Sequence variation in a minibinder against a Cro/CI family regulator

The starting design was a 76-residue minibinder that lay with its fourth strand paired against a strand of the target, a Cro/CI family transcriptional regulator from Enterobacterales.

Target sequence: MQKVPLSDYVLANGQSKTAAELGMYQSAISKAIKHGRKVNVLIHDNGEIEAEEIRPFPSSSKRSDSRKDTDVLIQQ

Starting design: GPPRRRRRDVIITYNDNGRRRRAPGTAIIEGNRATFTYRRRKVRQIYERNFSSEEDALRYIRRPVVDVDDDFDFPD

Backbone model:
């Protein structure tokens, strides 16, 4: 099994083919790449693909560890 | 010993292009770290979160529904 970034897979295979293989709209593929989302394509030995994306949850703003601005509503 | 790994089936709710959607998913707790995973078509979304403690993480998943709705749409 091989793992490659989505942008690399699209460069090699085209946006339309990638979208069809993953069951996504082509616009979702292009937006994900444009916004720098960290999506990886998993290529199985039989050539079937799937994808995964790992994201922080919630986004890290609640930590406020740069300035601890007292506007932070949520405390750990 | 290593932190216990706790696994629980959950319903994950998220926004997708302005629509609220639900998917069956999995919450995995290891120490204070949690991952919440669901699949949409051939794409797996994995959300990672560190809590202040294992107790906080376990308390969070007492409910069977996890809302990852923090702006799943495009970041802009």
């Amino acid at each position: 099994m091989q793992k490659v970034p989505l942008s690399d897979y699209v460069l090699a295979n085209g946006q339309s083919k990638t979208a069809a293989e993953l069951g996504m709209y082509q616009s979702a593929i292009s937006k994900a790449i444009k916004h720098g989302r960290k999506v990886n394509v998993l290529i199985h030995d039989n050539g079937e693909i799937e994808a995964e994306e790992i994201r922080p949850f919630p986004s890290s703003s609640k930590r406020s560890d740069s300035r601890k601005d007292t506007d932070v509503l949520i405390q750990q | 010993g290593p932190p216990r790994r706790r696994r629980r089936d959950v319903i994950i709710t998220y926004n997708d292009n302005g629509r609220r959607r639900r998917a069956p998913g999995t919450a995995i707790i290891e120490g204070n770290r949690a991952t919440f995973t669901y699949r949409r078509r051939k794409v797996r979304q994995i959300y990672e979160r560190n809590f202040s403690s294992e107790e906080d993480a376990l308390r969070y998943i007492r409910r069977p529904v996890v809302d990852v709705d923090d702006d799943f749409d495009f970041p802009d």

Backbone hydrogen bonds joined binder Lys42, Arg44, Ile46 and Glu48 to the target segment from Ala51 to Phe57. Binder Phe36, Tyr47, Arg49, Tyr60 and Val68 gathered around target Phe57. All structures and outcomes here were predicted computationally and may not reflect real binding. Each variant was made from, and compared with, the best design so far, termed the reference.

D67I/F74E replaced binder Asp67, which grazed target Phe57, and binder Phe74, which grazed target Ala28. The variant's affinity was estimated to be lower than that of the reference. Ile67 packed against target Phe57 and Pro58, while Glu74 only brushed target Lys31. The binder shifted and lost a backbone bond to target Leu22, which may have outweighed the new packing.

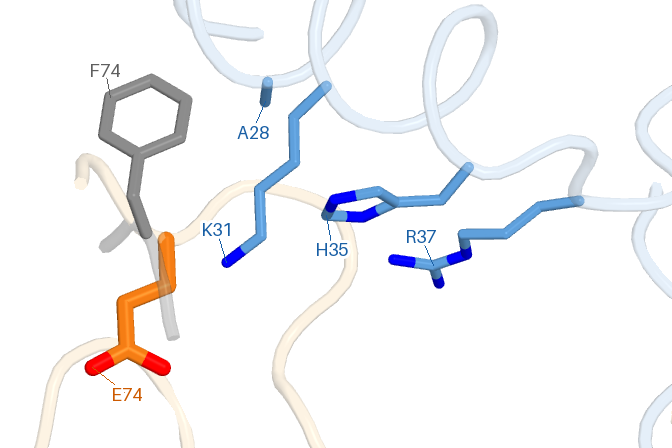
F74E near target Ala28, Lys31, His35 and Arg37, with the old side chain gray, the new one orange and target residues blue. In every panel, a dashed line is a polar contact in that particular model; the discussion ignores those that don't recur across predictions.

R49Y/F72W changed binder Arg49, which lay against target Phe57 and Pro58, and binder Phe72, a loop residue that scarcely reached target Arg37 and Arg55. The pair made the predicted interaction stronger and became the reference. Tyr49 stayed on target Phe57, while Trp72 settled against target Met24, Ala28, Ala32, Arg37 and Val39 and hydrogen-bonded to Glu53. An indole plausibly suited this largely nonpolar patch with its acidic neighbor, although neither mutation was tested alone.

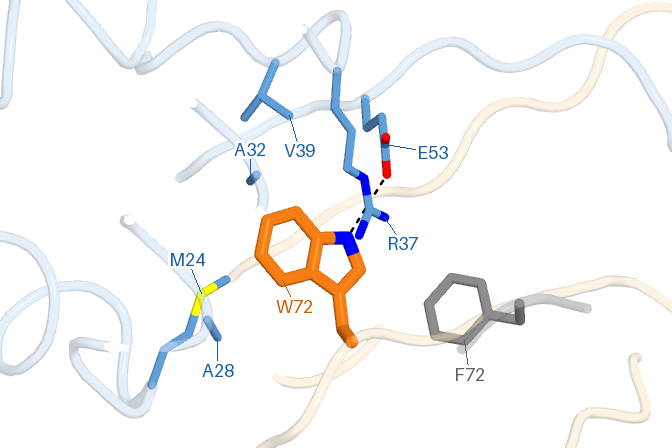
F72W with target Met24, Ala28, Ala32, Arg37, Val39 and Glu53, the old binder superposed on the new pose.

R63L/W72F altered binder Arg63, which had no stable target contact, and returned the residue on that patch to phenylalanine. The binder's modelled hold loosened. Leu63 made no lasting contact, and in a shifted pose Phe72 merely skimmed target Arg37. Vacating the patch was the likely cost.

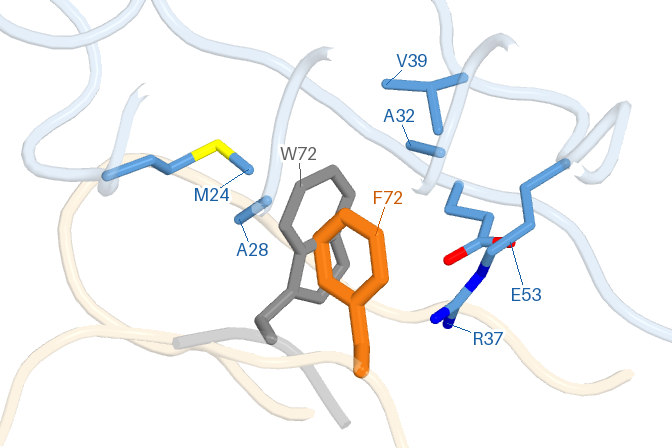
W72F with target Met24, Ala28, Ala32, Arg37, Val39 and Glu53.

Y49F removed the hydroxyl from binder Tyr49, which rested on target Phe57. Binding was expected to be essentially unchanged, and tyrosine was retained. Phe49 packed on the same residue, suggesting that the hydroxyl contributed little.

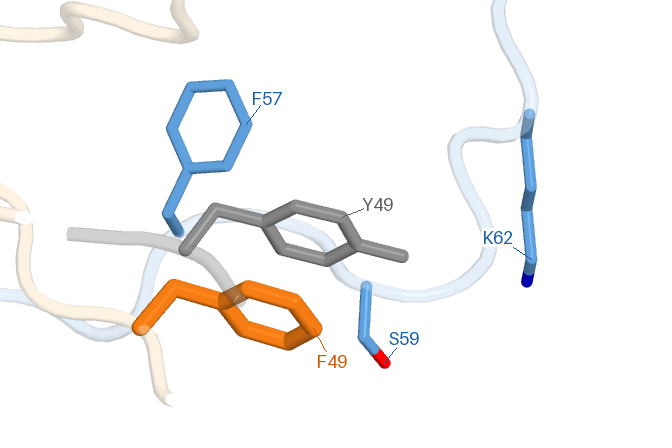
Y49F beside target Phe57, Ser59 and Lys62.

F36I/P75S replaced binder Phe36, on target Phe57, and binder Pro75, on target Gly23, Met24 and Tyr25. The variant was predicted to bind about as effectively and was not adopted. Ile36 still met target Phe57, and Ser75 hydrogen-bonded to the backbone of target Gly23. Packing lost by binder Val43 and Val66 may have offset any gain.

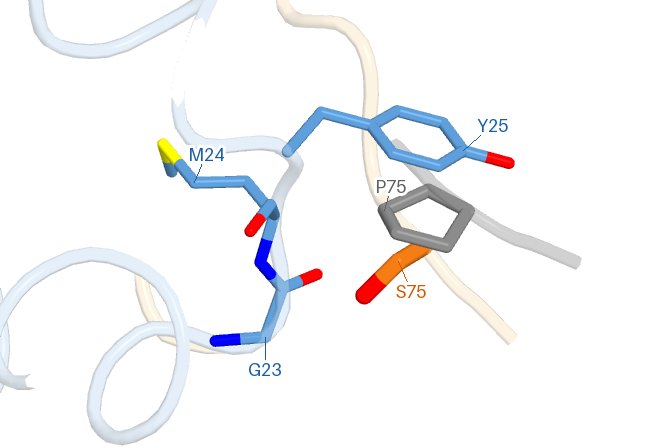
P75S beside target Gly23, Met24 and Tyr25.

K42L/F74V changed binder Lys42, which contacted target Glu21, Leu22, Glu50 and Ala51, and binder Phe74, now on target Met24. The complex was expected to form about as readily, so the reference stood. The pose moved, but Leu42 made backbone bonds to target Leu22 and Ala51, and Val74 stayed on target Met24. Binder Arg44 took over from Arg39 in the salt bridge with target Glu50, apparently an even exchange.

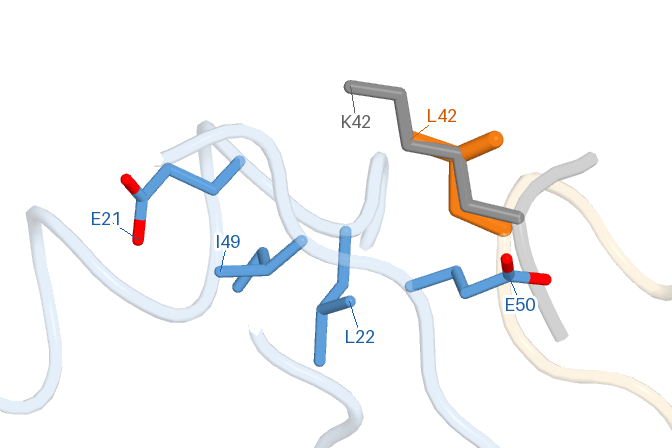
K42L near target Glu21, Leu22, Ile49 and Glu50.

D9P/G25A affected the binder's first and second strands, at positions with no persistent target contact. Estimated affinity fell below that of the reference. Neither new residue engaged the target, yet the pose shifted and binder Glu48 lost its backbone bond to target Phe57. Proline fits poorly in most strands, so the fold may have been disturbed.

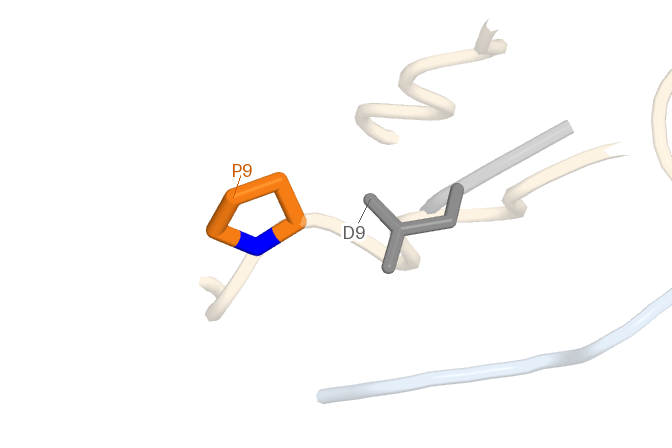
D9P, with the old binder superposed on the new pose and no target residue near enough to draw.

P3K/R63E changed two binder loop residues that also lacked steady partners on the target. The computed interaction was neither appreciably stronger nor weaker, and the reference was kept. Lys3 and Glu63 likewise found no partners, which probably explained the tolerance.

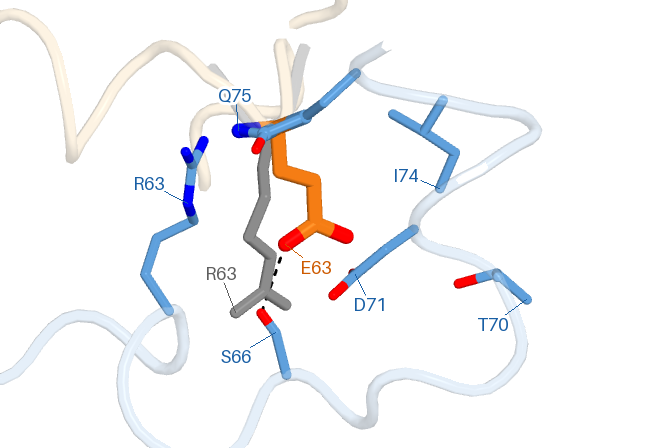
R63E near target Arg63, Ser66, Thr70, Asp71, Ile74 and Gln75, the old binder superposed on the new pose.

F36L/W72L put leucine in place of binder Phe36, on target Phe57, and binder Trp72, on the target's Met24 patch. The modelled hold was about the same, and the reference remained. Leu36 kept target Phe57, and Leu72 kept target Met24 and Arg37. The binder shifted, losing backbone bonds from its Glu48 but bringing its Ala34 onto target Phe57. Partial coverage of the patch seemed sufficient in this arrangement.

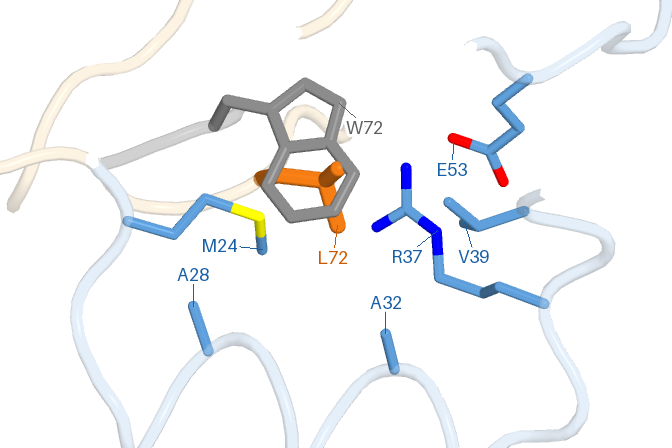
W72L with target Met24, Ala28, Ala32, Arg37, Val39 and Glu53.

Y60V/D67Q replaced binder Tyr60, a helix residue on target Phe57, and binder Asp67, in marginal contact with target Phe57 and Ser61. Predicted binding hardly changed, and neither mutation was kept. Val60 packed on target Leu73, while Gln67 hydrogen-bonded to that residue's backbone and to target Gln75. These contacts with the target's tail may have compensated for leaving Phe57.

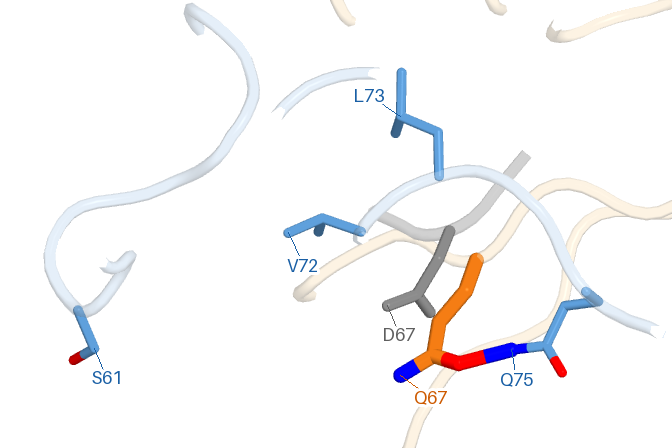
D67Q near target Ser61, Val72, Leu73 and Gln75.

F36Q/F74Y changed the binder phenylalanines lying on target Phe57 and Met24, respectively. The variant was predicted to be a far weaker binder. Tyr74 remained on target Met24, but Gln36 had no stable contact, and in the shifted pose binder Glu48 and Val66 lost their interactions with target Phe57. A polar amide probably disrupted the nonpolar cluster around that ring, though its effect was not isolated.

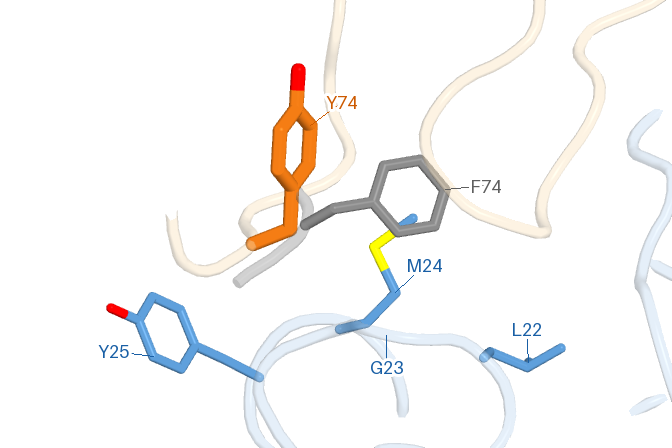
F74Y beside target Leu22, Gly23, Met24 and Tyr25.

R44H/Y49Q replaced binder Arg44, salt-bridged to target Glu52, and binder Tyr49, on target Phe57. The complex was expected to form less readily. His44 preserved the strand pairing and hydrogen-bonded to target Glu50, and Gln49 still reached target Phe57. The lost salt bridge, the lost aromatic ring at position 49, or both could have been responsible.

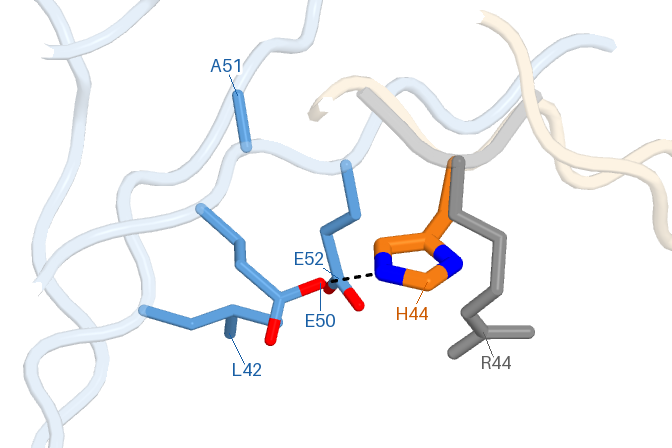
R44H near target Leu42, Glu50, Ala51 and Glu52.

P75K changed only binder Pro75, which lay along target Gly23, Met24 and Tyr25. Estimated affinity rose, and this variant became the reference. Lys75 kept the packing on target Met24 and Tyr25 and added a backbone bond to Gly23. Gaining the backbone NH that proline lacks may have helped, but serine had made such a bond without net benefit alongside F36I, so the lysine side chain might also have mattered.

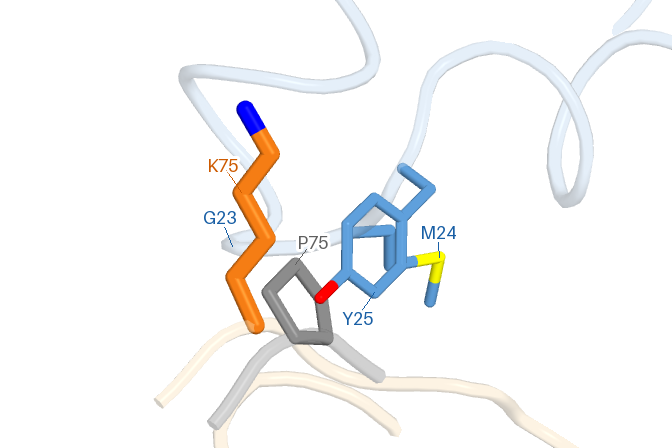
P75K beside target Gly23, Met24 and Tyr25.

R20V/I46Y altered binder Arg20, which had no regular target contact, and binder Ile46, which packed on target Glu52 and Ile54. The predicted interaction stayed about as strong, leaving the reference in place. Val20 made no contact, and Tyr46 reproduced both the packing and the backbone bonds of isoleucine, suggesting room for a larger side chain.

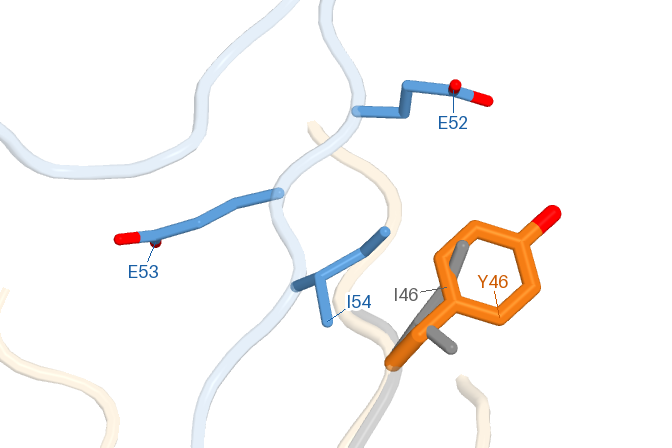
I46Y against target Glu52, Glu53 and Ile54.

V65Y/D70L replaced binder Val65, without a steady target partner, and binder Asp70, which just reached target Arg55. The modelled hold loosened. Neither new residue engaged the target, the pose shifted, and binder Val68 left target Phe57. Removing an acid near target Arg55 may have contributed, but the direct contacts explained little.

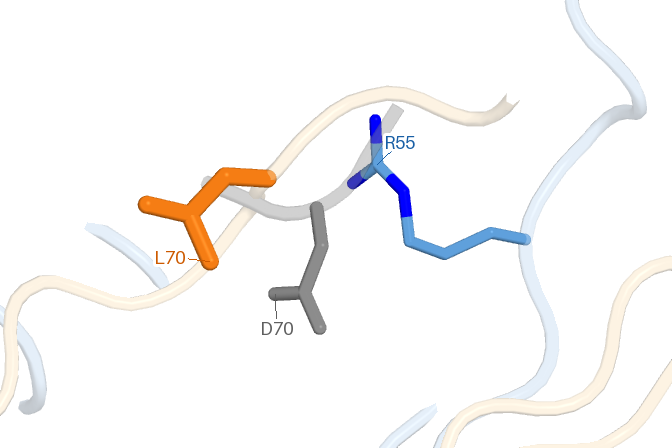
D70L near target Arg55.

I28T/S52R changed a binder strand residue and a binder loop residue, neither in sustained contact with the target. The pair was predicted to strengthen binding and was carried into the reference. Thr28 and Arg52 made no lasting contacts either, although binder Asp69 gained a salt bridge with target Arg55. The benefit appeared indirect, and its origin was unclear.

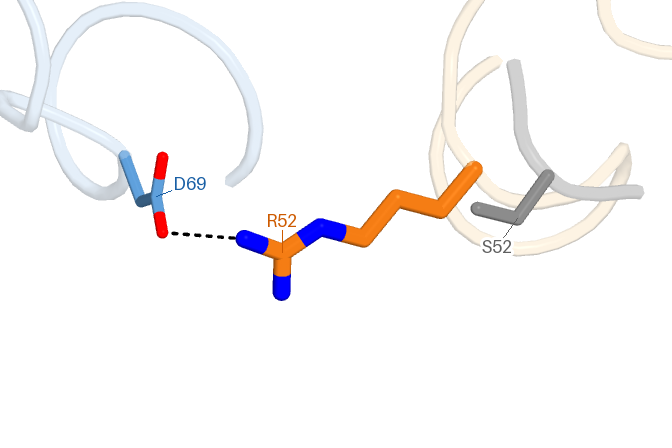
S52R near target Asp69.

D71F replaced binder Asp71, which formed salt bridges with target Arg37 and Arg55. The variant was computed to be a weaker binder. Phe71 packed on target Arg55, but the bridges were gone, as was that from binder Asp69. This basic surface seemed to prefer a complementary charge to nonpolar bulk.

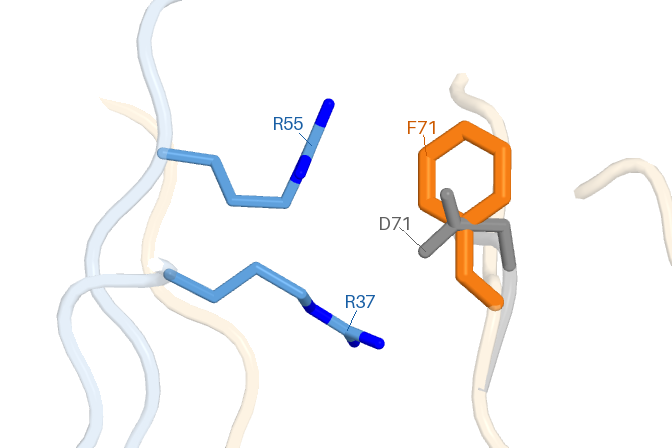
D71F with target Arg37 and Arg55, the old binder superposed on the new pose.

R52N/D73Y changed binder Arg52, which lacked a stable partner, and binder Asp73, which rested on target Tyr25. The complex was expected to form less readily. Asn52 made no steady contact, Tyr73 stayed on target Tyr25, and binder Arg63 gained packing on target Ile74. These contacts did not account for the decline.

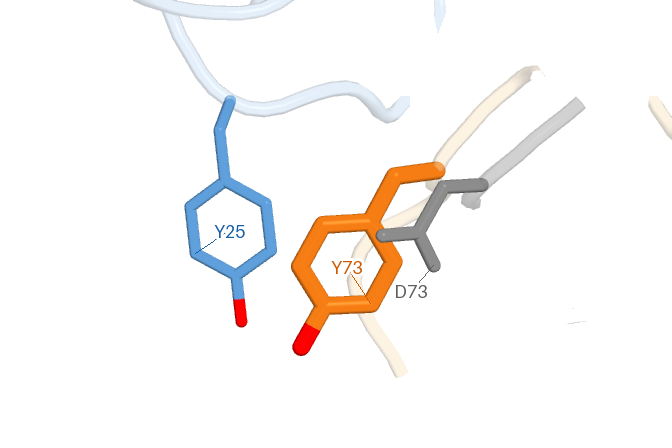
D73Y beside target Tyr25.

The best design overall carried I28T/R49Y/S52R/F72W/P75K. It was predicted to bind far better than the starting design, with a confidently modelled interface.

Final design: GPPRRRRRDVIITYNDNGRRRRAPGTATIEGNRATFTYRRRKVRQIYEYNFRSEEDALRYIRRPVVDVDDDWDFKD

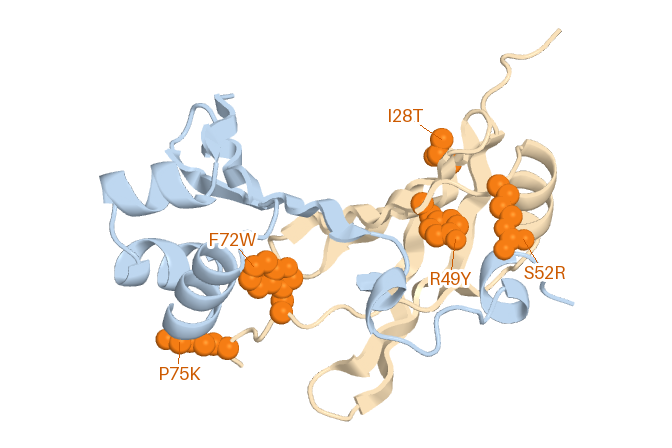
The final complex, with the target pale blue, the binder pale orange and side chains that differ from the start as orange spheres.

Taken together, the predictions favored a binder whose residues 42 to 48 paired through the backbone with target Ala51 to Phe57, and which surrounded target Phe57 with nonpolar side chains. In that cluster, binder position 36 accepted phenylalanine, isoleucine or leucine, and position 49 tyrosine or phenylalanine. They also favored a hydrophobic residue at binder position 72 that reached the target patch around Met24 and Arg37: tryptophan covered it most fully, leucine sufficed alongside F36L, and phenylalanine did not settle there. In the same binder loop, aspartate was preferred at 71, facing target Arg37 and Arg55, and lysine over proline at 75, beside target Gly23.

The clearest change to avoid was exchanging the charge of binder Asp71 for a nonpolar ring. Paired mutations argued, less directly, against glutamine at binder positions 36 and 49, loss of binder Arg44 or Asp70, and proline within a binder strand, even one away from the interface.